Mutating an antibody Fv against an EfeO-type cupredoxin-like protein

The target was an EfeO-type cupredoxin-like domain-containing protein from a Thermoleophilaceae bacterium, possibly a single domain of it: MRRLLPVLWVVLAALAGCGGDDPPTRTVRVGAGEPVRVSGSEYTFDPGRIIVAGGPARLRVTLDNQGDLAHNIKVLDGDAEIGGLSSFPAGEERTTTVAVEPGRYRLVCTVADHEELGMEGELEVRP

The starting Fv, VH and VL: VH: QVQLVQSGAEVKKPGSSVKVSCKASGGTFRSGSYSWVRQAPGQGLEWMGGILPRRGTTNYAQKFQGRVTITADESTSTAYMELSSLRSEDTAVYYCARLEAVPTSGGGRYKQPRLIWGQGTTVTVSS VL: QSALTQPASVSASPGQSITISCTGTSSDIGEDNFVSWYQQHPGKAPKLLIFDNSVRPSGVSHRFSGSKSGNTASLTISGLQAEDEADYYCSSITRSRKRVFGTGTKVTVL

Predicted starting complex, target first:
Amino acid sequence: MRRLLPVLWVVLAALAGCGGDDPPTRTVRVGAGEPVRVSGSEYTFDPGRIIVAGGPARLRVTLDNQGDLAHNIKVLDGDAEIGGLSSFPAGEERTTTVAVEPGRYRLVCTVADHEELGMEGELEVRP
Amino acid sequence: QVQLVQSGAEVKKPGSSVKVSCKASGGTFRSGSYSWVRQAPGQGLEWMGGILPRRGTTNYAQKFQGRVTITADESTSTAYMELSSLRSEDTAVYYCARLEAVPTSGGGRYKQPRLIWGQGTTVTVSS
Amino acid sequence: QSALTQPASVSASPGQSITISCTGTSSDIGEDNFVSWYQQHPGKAPKLLIFDNSVRPSGVSHRFSGSKSGNTASLTISGLQAEDEADYYCSSITRSRKRVFGTGTKVTVL
């Protein structure tokens, strides 16, 4: 009897030689059936990189807005939006489901200039 | 504090190209995003596109797609905008702008945007 | 490429308040399209006054305030001063993730 426990673990990647104020991007690995939770603030997603094992998948993505401003999260394939949330106030959270094929996607906050300010991430879906 | 210095004024003939430089000093080049905005005489502001040096990704206004190329050289901390197939209606002042996230002055843990502009570069297109 | 619509000019006497409107389509200035405002004096580069519809960056006078309702954003200048005589532009990032500016408003202090 195989029971695969959902495994959520956090990998902090420290970039040696960084001279700026950029914190390390946190990577999270999830199975195809596991929900994904992201915290948002000005101007970052945490985790900033998500790896999904065993796509294609229908991902449940939750954004927890821990900032002071409205935020959203959109999943992009190149420049095409394939899913995500409308913006919502600070202190709230929202969930959406995004159908993904194996590939690499961007996570962005499309509120105003937030992406340009650093509110972006990566989503990798492995076969 | 970052400063942006642009290349000098140019006079060009129709059908030629112009490449304007924007050198950033006094900060970390890749922590900012760089945009190009032009303003024809007596007219409003027009966004042309931008670049995120930390990702190497560009975004162009549809009007300029195919004529504009925006690049960044991290080793010289310089952004560039090249506009080809010039026409008389391309006569304008061309601004570069750097957007970055900076700590709030109130001592909070969140950041706010800071927008810094170059001095502008006048490009005149005439026969 | 669209532009956001602003009145061409607004004038008032010192000490009065004025409001500048900025209107567009739902794809340009809708629910997820947050507005910024810029001030430009003659011969100068623009300066950011308001971002995210209503947030004032550090160093910008509290006389400037912004709001958005439906597909219309507003910039209000209270206690009008001579130095406020300038051009004002709204801007948003559209649904296609392109920046667009408003048509601009010349403010004259009488």

The site was largely acidic. It centred on target residues V111 to L117, including D113, E115 and E116, with E120 and loops bearing Y43, D68 and S87 around them. Antibody residues are marked VH or VL and numbered sequentially along each chain, and unmarked residues belong to the target. Each mutant was compared with the template, meaning the best design up to that point. All structures and binding outcomes came from computation, and none was measured.

1. With VH E100S + VH Y110R + VL I93L, affinity was predicted to increase. In CDR-H3, VH Y110 had rested against G67 and D68. The arginine kept G67, formed salt bridges with E42 and D68, and hydrogen-bonded to the Q66 backbone. VH S100 still only grazed L117, and VL L93 still packed against A112 and D113. A positive charge among acids was a plausible cause, although no mutation was isolated. This mutant became the template.

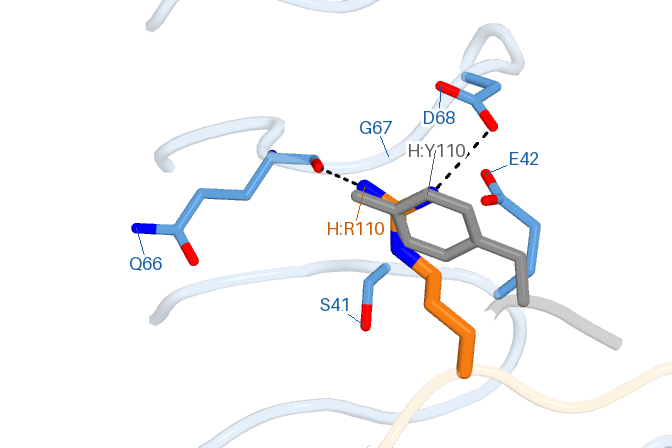
VH Y110R near E42, Q66, G67 and D68, with the old side chain gray, the new one orange and target residues blue. These views use one predicted model apiece and draw its polar contacts as dashes; the text follows the consensus of the predictions, so the two can differ.

2. The computed outcome for VL F34Y, relative to the template, was a wash. The CDR-L1 ring still lay against V111 and A112, and now also reached L69 and hydrogen-bonded to the A70 backbone. Burying a hydroxyl costs it its water, which may have offset the new bond. The template stayed.

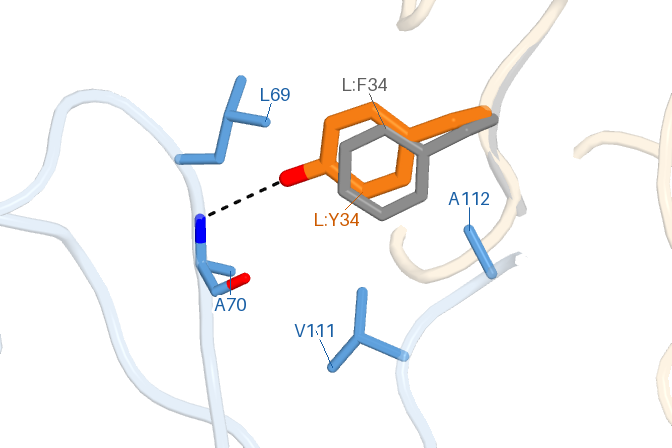
VL F34Y near L69, A70, V111 and A112.

3. Incorporating VL S96G was not expected to alter affinity. Neither residue at this CDR-L3 position made a lasting contact with the target, so there was little to gain or lose. The serine was kept.

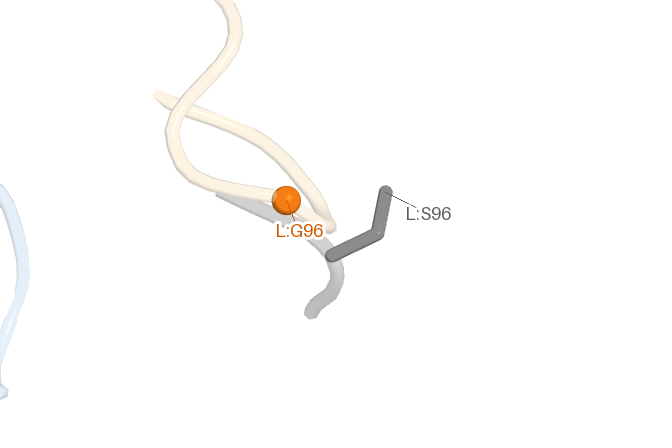
VL S96G, with no target residue close enough to be drawn.

4. VH R54Y + VH L99I + VH R110V sent predicted binding down. In CDR-H2, VH R54 had bonded to the E115 and E116 backbones and paired with E120. In a shifted pose, the tyrosine met D22 and T25 instead. VH V110 only brushed D68, giving up the arginine's salt bridges, while VH I99 retained D113 and L117. Removing two arginines from an acidic site probably hurt, and the mutant was dropped.

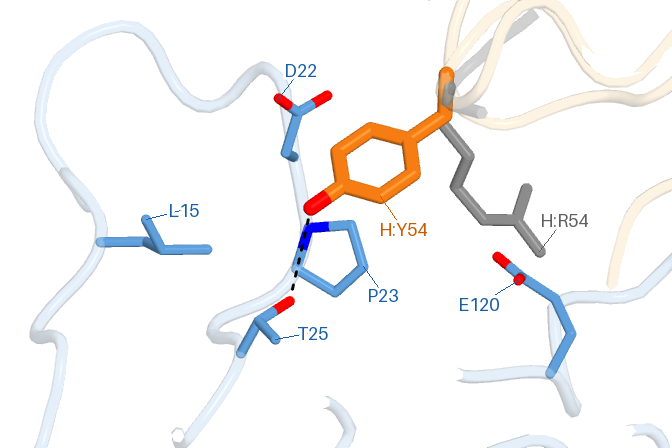
VH R54Y near D22, T25 and E120, with the old binder laid onto the new pose.

5. VH L99I + VH S100A + VH R109S was modelled as unfavorable. Of these CDR-H3 residues, VH I99 held L117 but this time lost D113, VH A100 remained marginal, and VH S109 lacked the arginine's contact with D46. Isoleucine branches closer to the backbone than leucine and may have fitted less well, though the blame could not be assigned. The template stood.

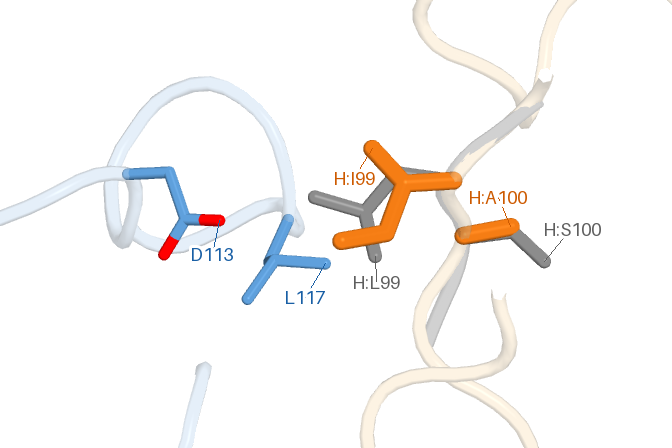
VH L99I and VH S100A near D113 and L117.

6. With VH L52K + VL F51Y + VL D52E, affinity was predicted to decrease. The pose moved. VH L52 had hardly met the target, whereas the lysine paired with E115 and E120 but sat near the positive R106. The framework residue VL F51 had covered D113 and L117, and the tyrosine merely skimmed Y43. In CDR-L2, VL E52 exchanged Y43 and L69 for A112 and H114. None was carried forward.

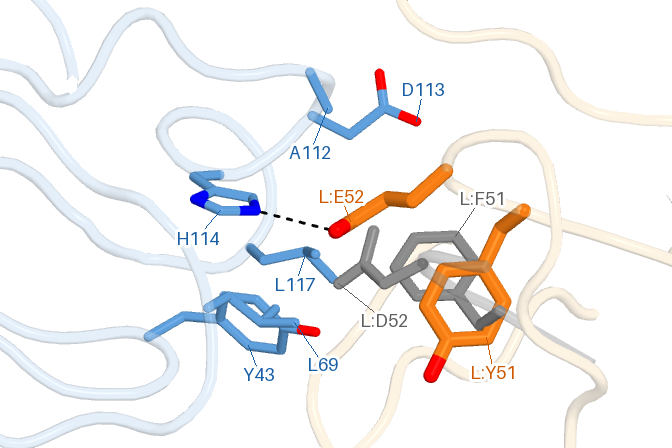
VL D52E and VL F51Y near Y43, L69, D113, H114 and L117.

7. The computed outcome for VH S33T + VH R55F + VL D52E was a loss. VH T33, in CDR-H1, bonded to the E116 backbone. VH F55 escaped the arginine's repulsion from R106 and packed against T25, R49 and E120 to E122, but could form no salt bridge. VL E52 lost the bond to Y43. The pose shifted and VH R54 also lost its E120 bridge, so the added packing apparently did not compensate. The template was unchanged.

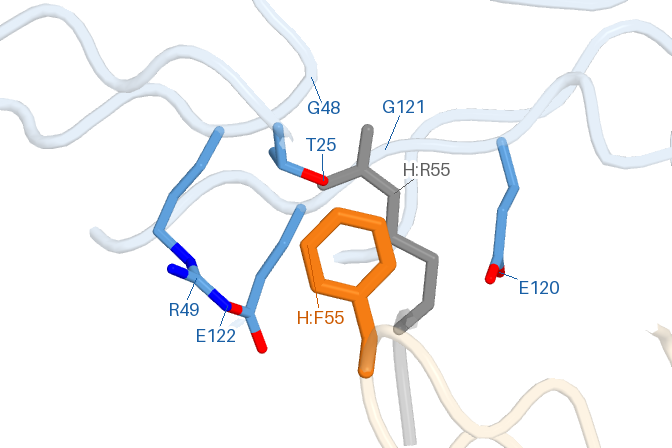
VH R55F near T25, R49, E120 and E122, with the old binder laid onto the new pose.

8. Incorporating VH L99V + VH A101L + VL F34Y was expected to reduce affinity sharply. The shorter VH V99 lost D113, the larger VH L101 added Y43 to its L117 contact, and VL Y34 behaved as in mutant 2. VL F51 came away from D113 and L117. Since VL F34Y alone had been neutral, the VH pair was the likelier cause. The mutant was discarded.

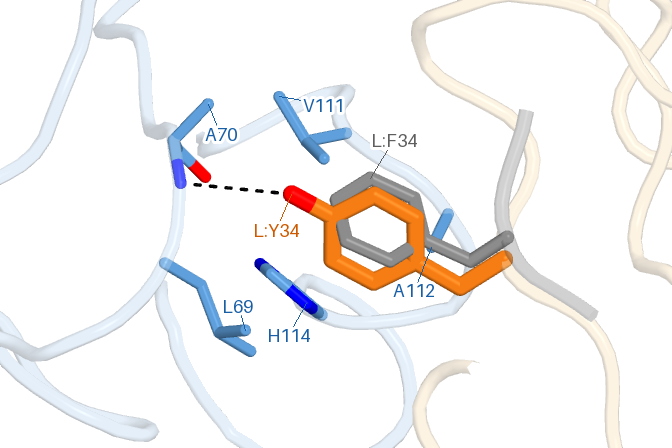
VL F34Y near L69, A70, V111, A112 and H114.

9. VH R109K + VL D32E + VL D52N lowered predicted binding. VH K109 lost D46, and VL E32, in CDR-L1, lost the hydrogen bond to S87. VL N52 bonded to H114 in place of the contacts with Y43 and L69. These conservative changes may have disturbed hydrogen bonds that depended on exact length or chemistry. None was kept.

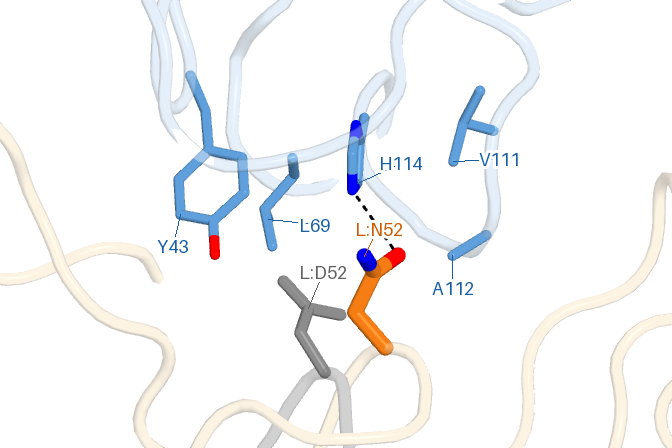
VL D52N near Y43, L69 and H114.

10. VH R109Y was modelled as having essentially no effect. The contact with D46 disappeared, and VH P103 came to rest against D21. The arginine therefore looked dispensable, which pointed toward the other mutations in mutants 5 and 9. The template stayed.

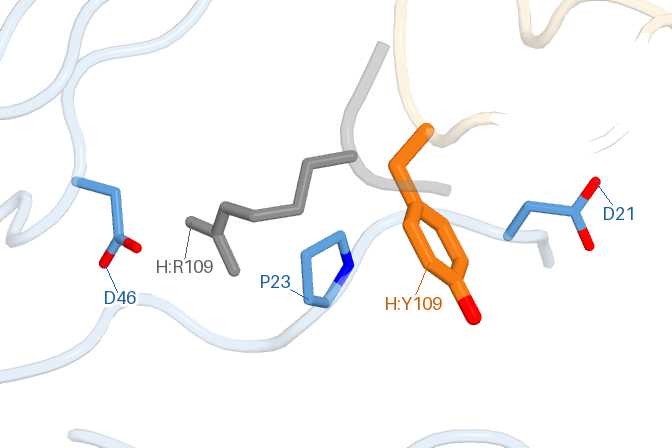
VH R109Y near D21, P23 and D46.

11. With VL R97N, affinity was predicted to stay put. This CDR-L3 arginine had formed a salt bridge with E116 and bonded to the T110 and A112 backbones, whereas the asparagine held no stable contact. The contacts did not explain why so little changed. The arginine was retained.

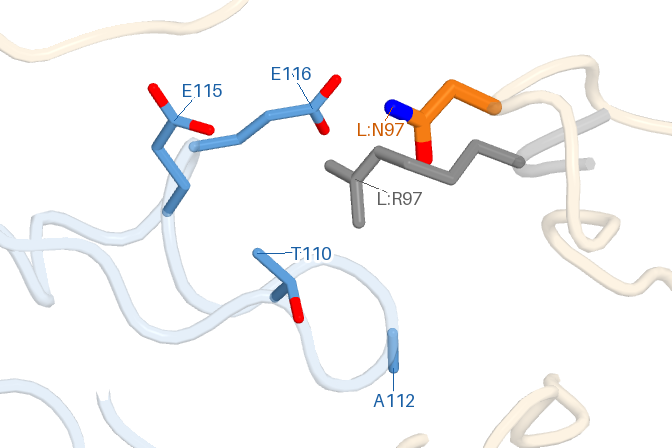
VL R97N near T110, A112, E115 and E116.

12. The computed outcome for VH L99M + VH R109N + VL F51P was roughly a tie. VH M99 preserved the packing against D113 and L117, perhaps because methionine is flexible and, like leucine, unbranched near the backbone. VH N109 lost D46, and VL P51 gave up D113 and L117 and only grazed A112. The pose shifted, with VH R55 leaving R106 and pairing with E122, which may have offset the losses. The template remained.

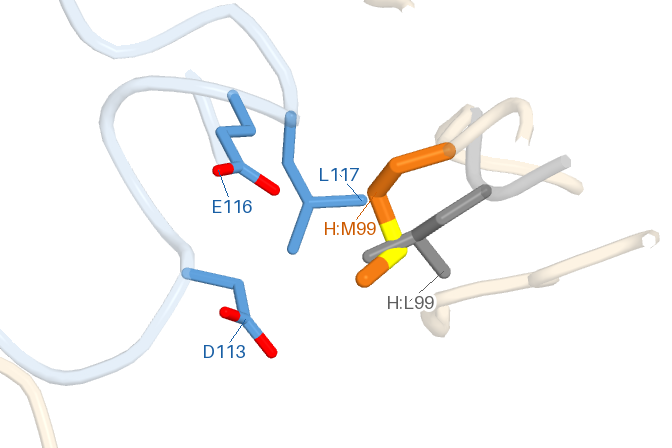
VH L99M near D113, E116 and L117.

13. Incorporating VH R55S + VH L99T + VL R97Y was expected to reduce affinity greatly. VH S55 lost the E120 salt bridge, VH T99 lost D113, and VL Y97 only packed against T110. VL F51 and VL L93 also let go of D113. Because VL R97 had been replaceable in mutant 11, the VH mutations were the stronger suspects, although tyrosine was never tested alone. The mutant was dropped.

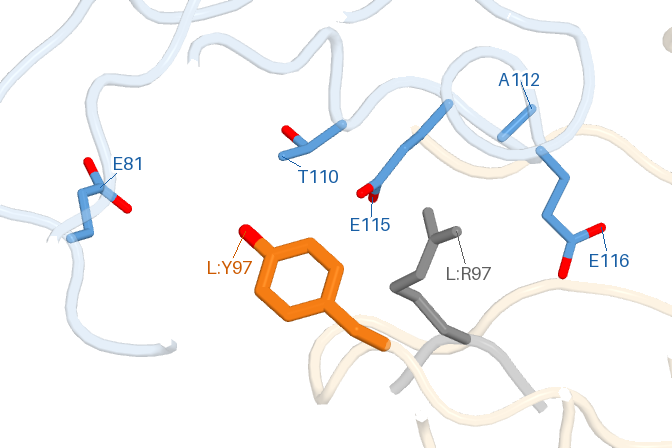
VL R97Y near T110, A112, E115 and E116.

14. VH L52K sent predicted binding far down. As in mutant 6, the lysine replaced glancing CDR-H2 contacts with salt bridges to E115 and E120, close to R106. Meanwhile VH R54 lost its bonds to E115 and E120, and VH K111 lost its backbone bond to E42. The lysine probably competed with VH R54 for the same partners in an already positive neighborhood. The leucine stayed.

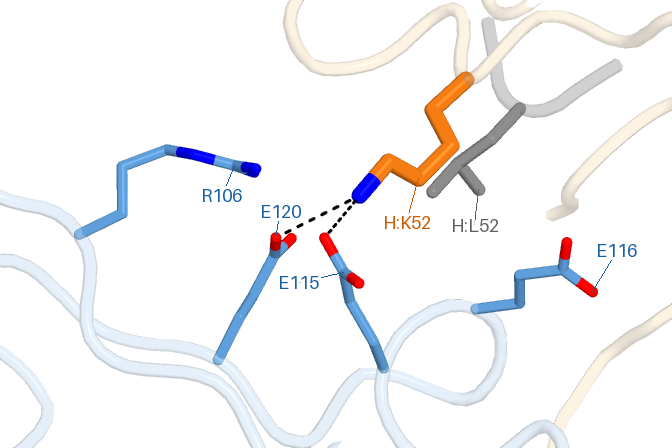
VH L52K near R106, E115, E116 and E120.

15. VH Q112T was modelled as favorable. Both residues at this CDR-H3 position made only slight contact with Y43, though VL F34 now also packed against H114. Direct contacts did not explain the gain, and threonine may instead have helped to shape the loop. This mutant became the template.

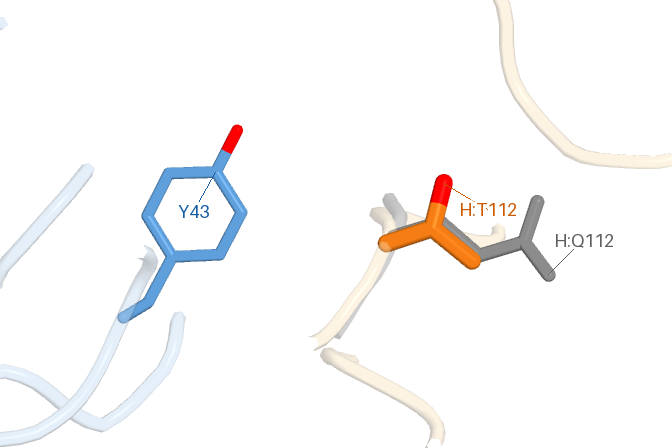
VH Q112T near Y43.

16. With VH L52F + VH R110K + VL D52Y, affinity was predicted to fall steeply. VH F52 remained marginal. VH K110 kept the charge but lost the D68 bridge and the contacts with Q66 and G67, suggesting that arginine's reach and guanidinium group mattered. VL Y52 still bonded to Y43 but traded H114 and L69 for A112 and D113. The pose shifted, and VH R54 lost its bonds to the target backbone. The mutant was not kept.

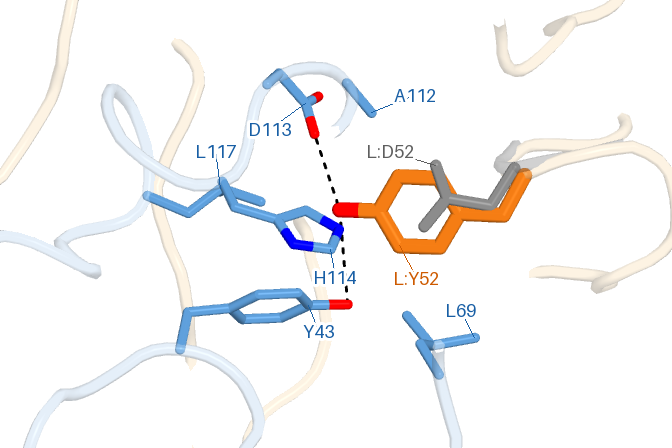
VL D52Y near Y43, L69, D113 and H114, with the old binder laid onto the new pose.

The best design was mutant 15, carrying VH E100S + VH Y110R + VH Q112T + VL I93L. It was predicted to bind far better than the starting Fv, with a confidently modelled interface: VH: QVQLVQSGAEVKKPGSSVKVSCKASGGTFRSGSYSWVRQAPGQGLEWMGGILPRRGTTNYAQKFQGRVTITADESTSTAYMELSSLRSEDTAVYYCARLSAVPTSGGGRRKTPRLIWGQGTTVTVSS VL: QSALTQPASVSASPGQSITISCTGTSSDIGEDNFVSWYQQHPGKAPKLLIFDNSVRPSGVSHRFSGSKSGNTASLTISGLQAEDEADYYCSSLTRSRKRVFGTGTKVTVL

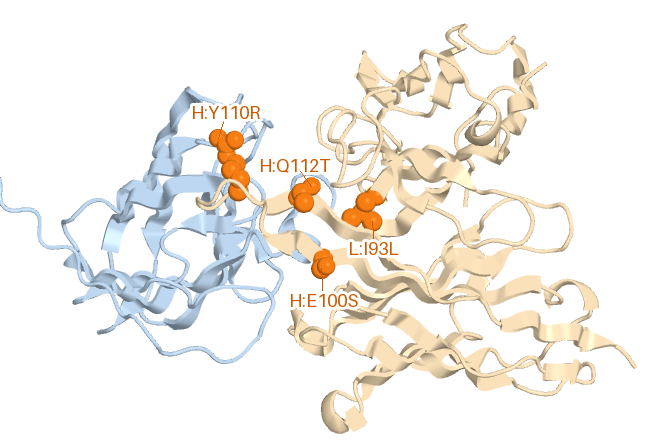
The final complex, with the target pale blue, the Fv pale orange and side chains that differ from the start as orange spheres.

The predictions favored well-placed positive charges around a nonpolar core. VH R110 engaged Q66 to D68, and VH R54 engaged E115, E116 and E120. VH R98, VH K111 and VL R99 paired with D21, D22 and D113, respectively, but were never varied. In the core, leucine or perhaps methionine at VH 99 covered D113 and L117, and an aromatic ring at VL 34 covered V111 and A112. Short aspartates at VL 32 and VL 52 supplied hydrogen bonds to S87 and to Y43 and H114. Threonine was preferred to glutamine at VH 112, while VH 109, VL 96 and VL 97 each tolerated a substitution.

The clearest thing to avoid was lysine at VH 52, despite its new salt bridges. The predictions also disfavored every mutant with isoleucine, valine or threonine at VH 99, or with VH R54, VH R55, VH R110 or VL D52 replaced. Those mutations always came with others, so their individual costs remained uncertain.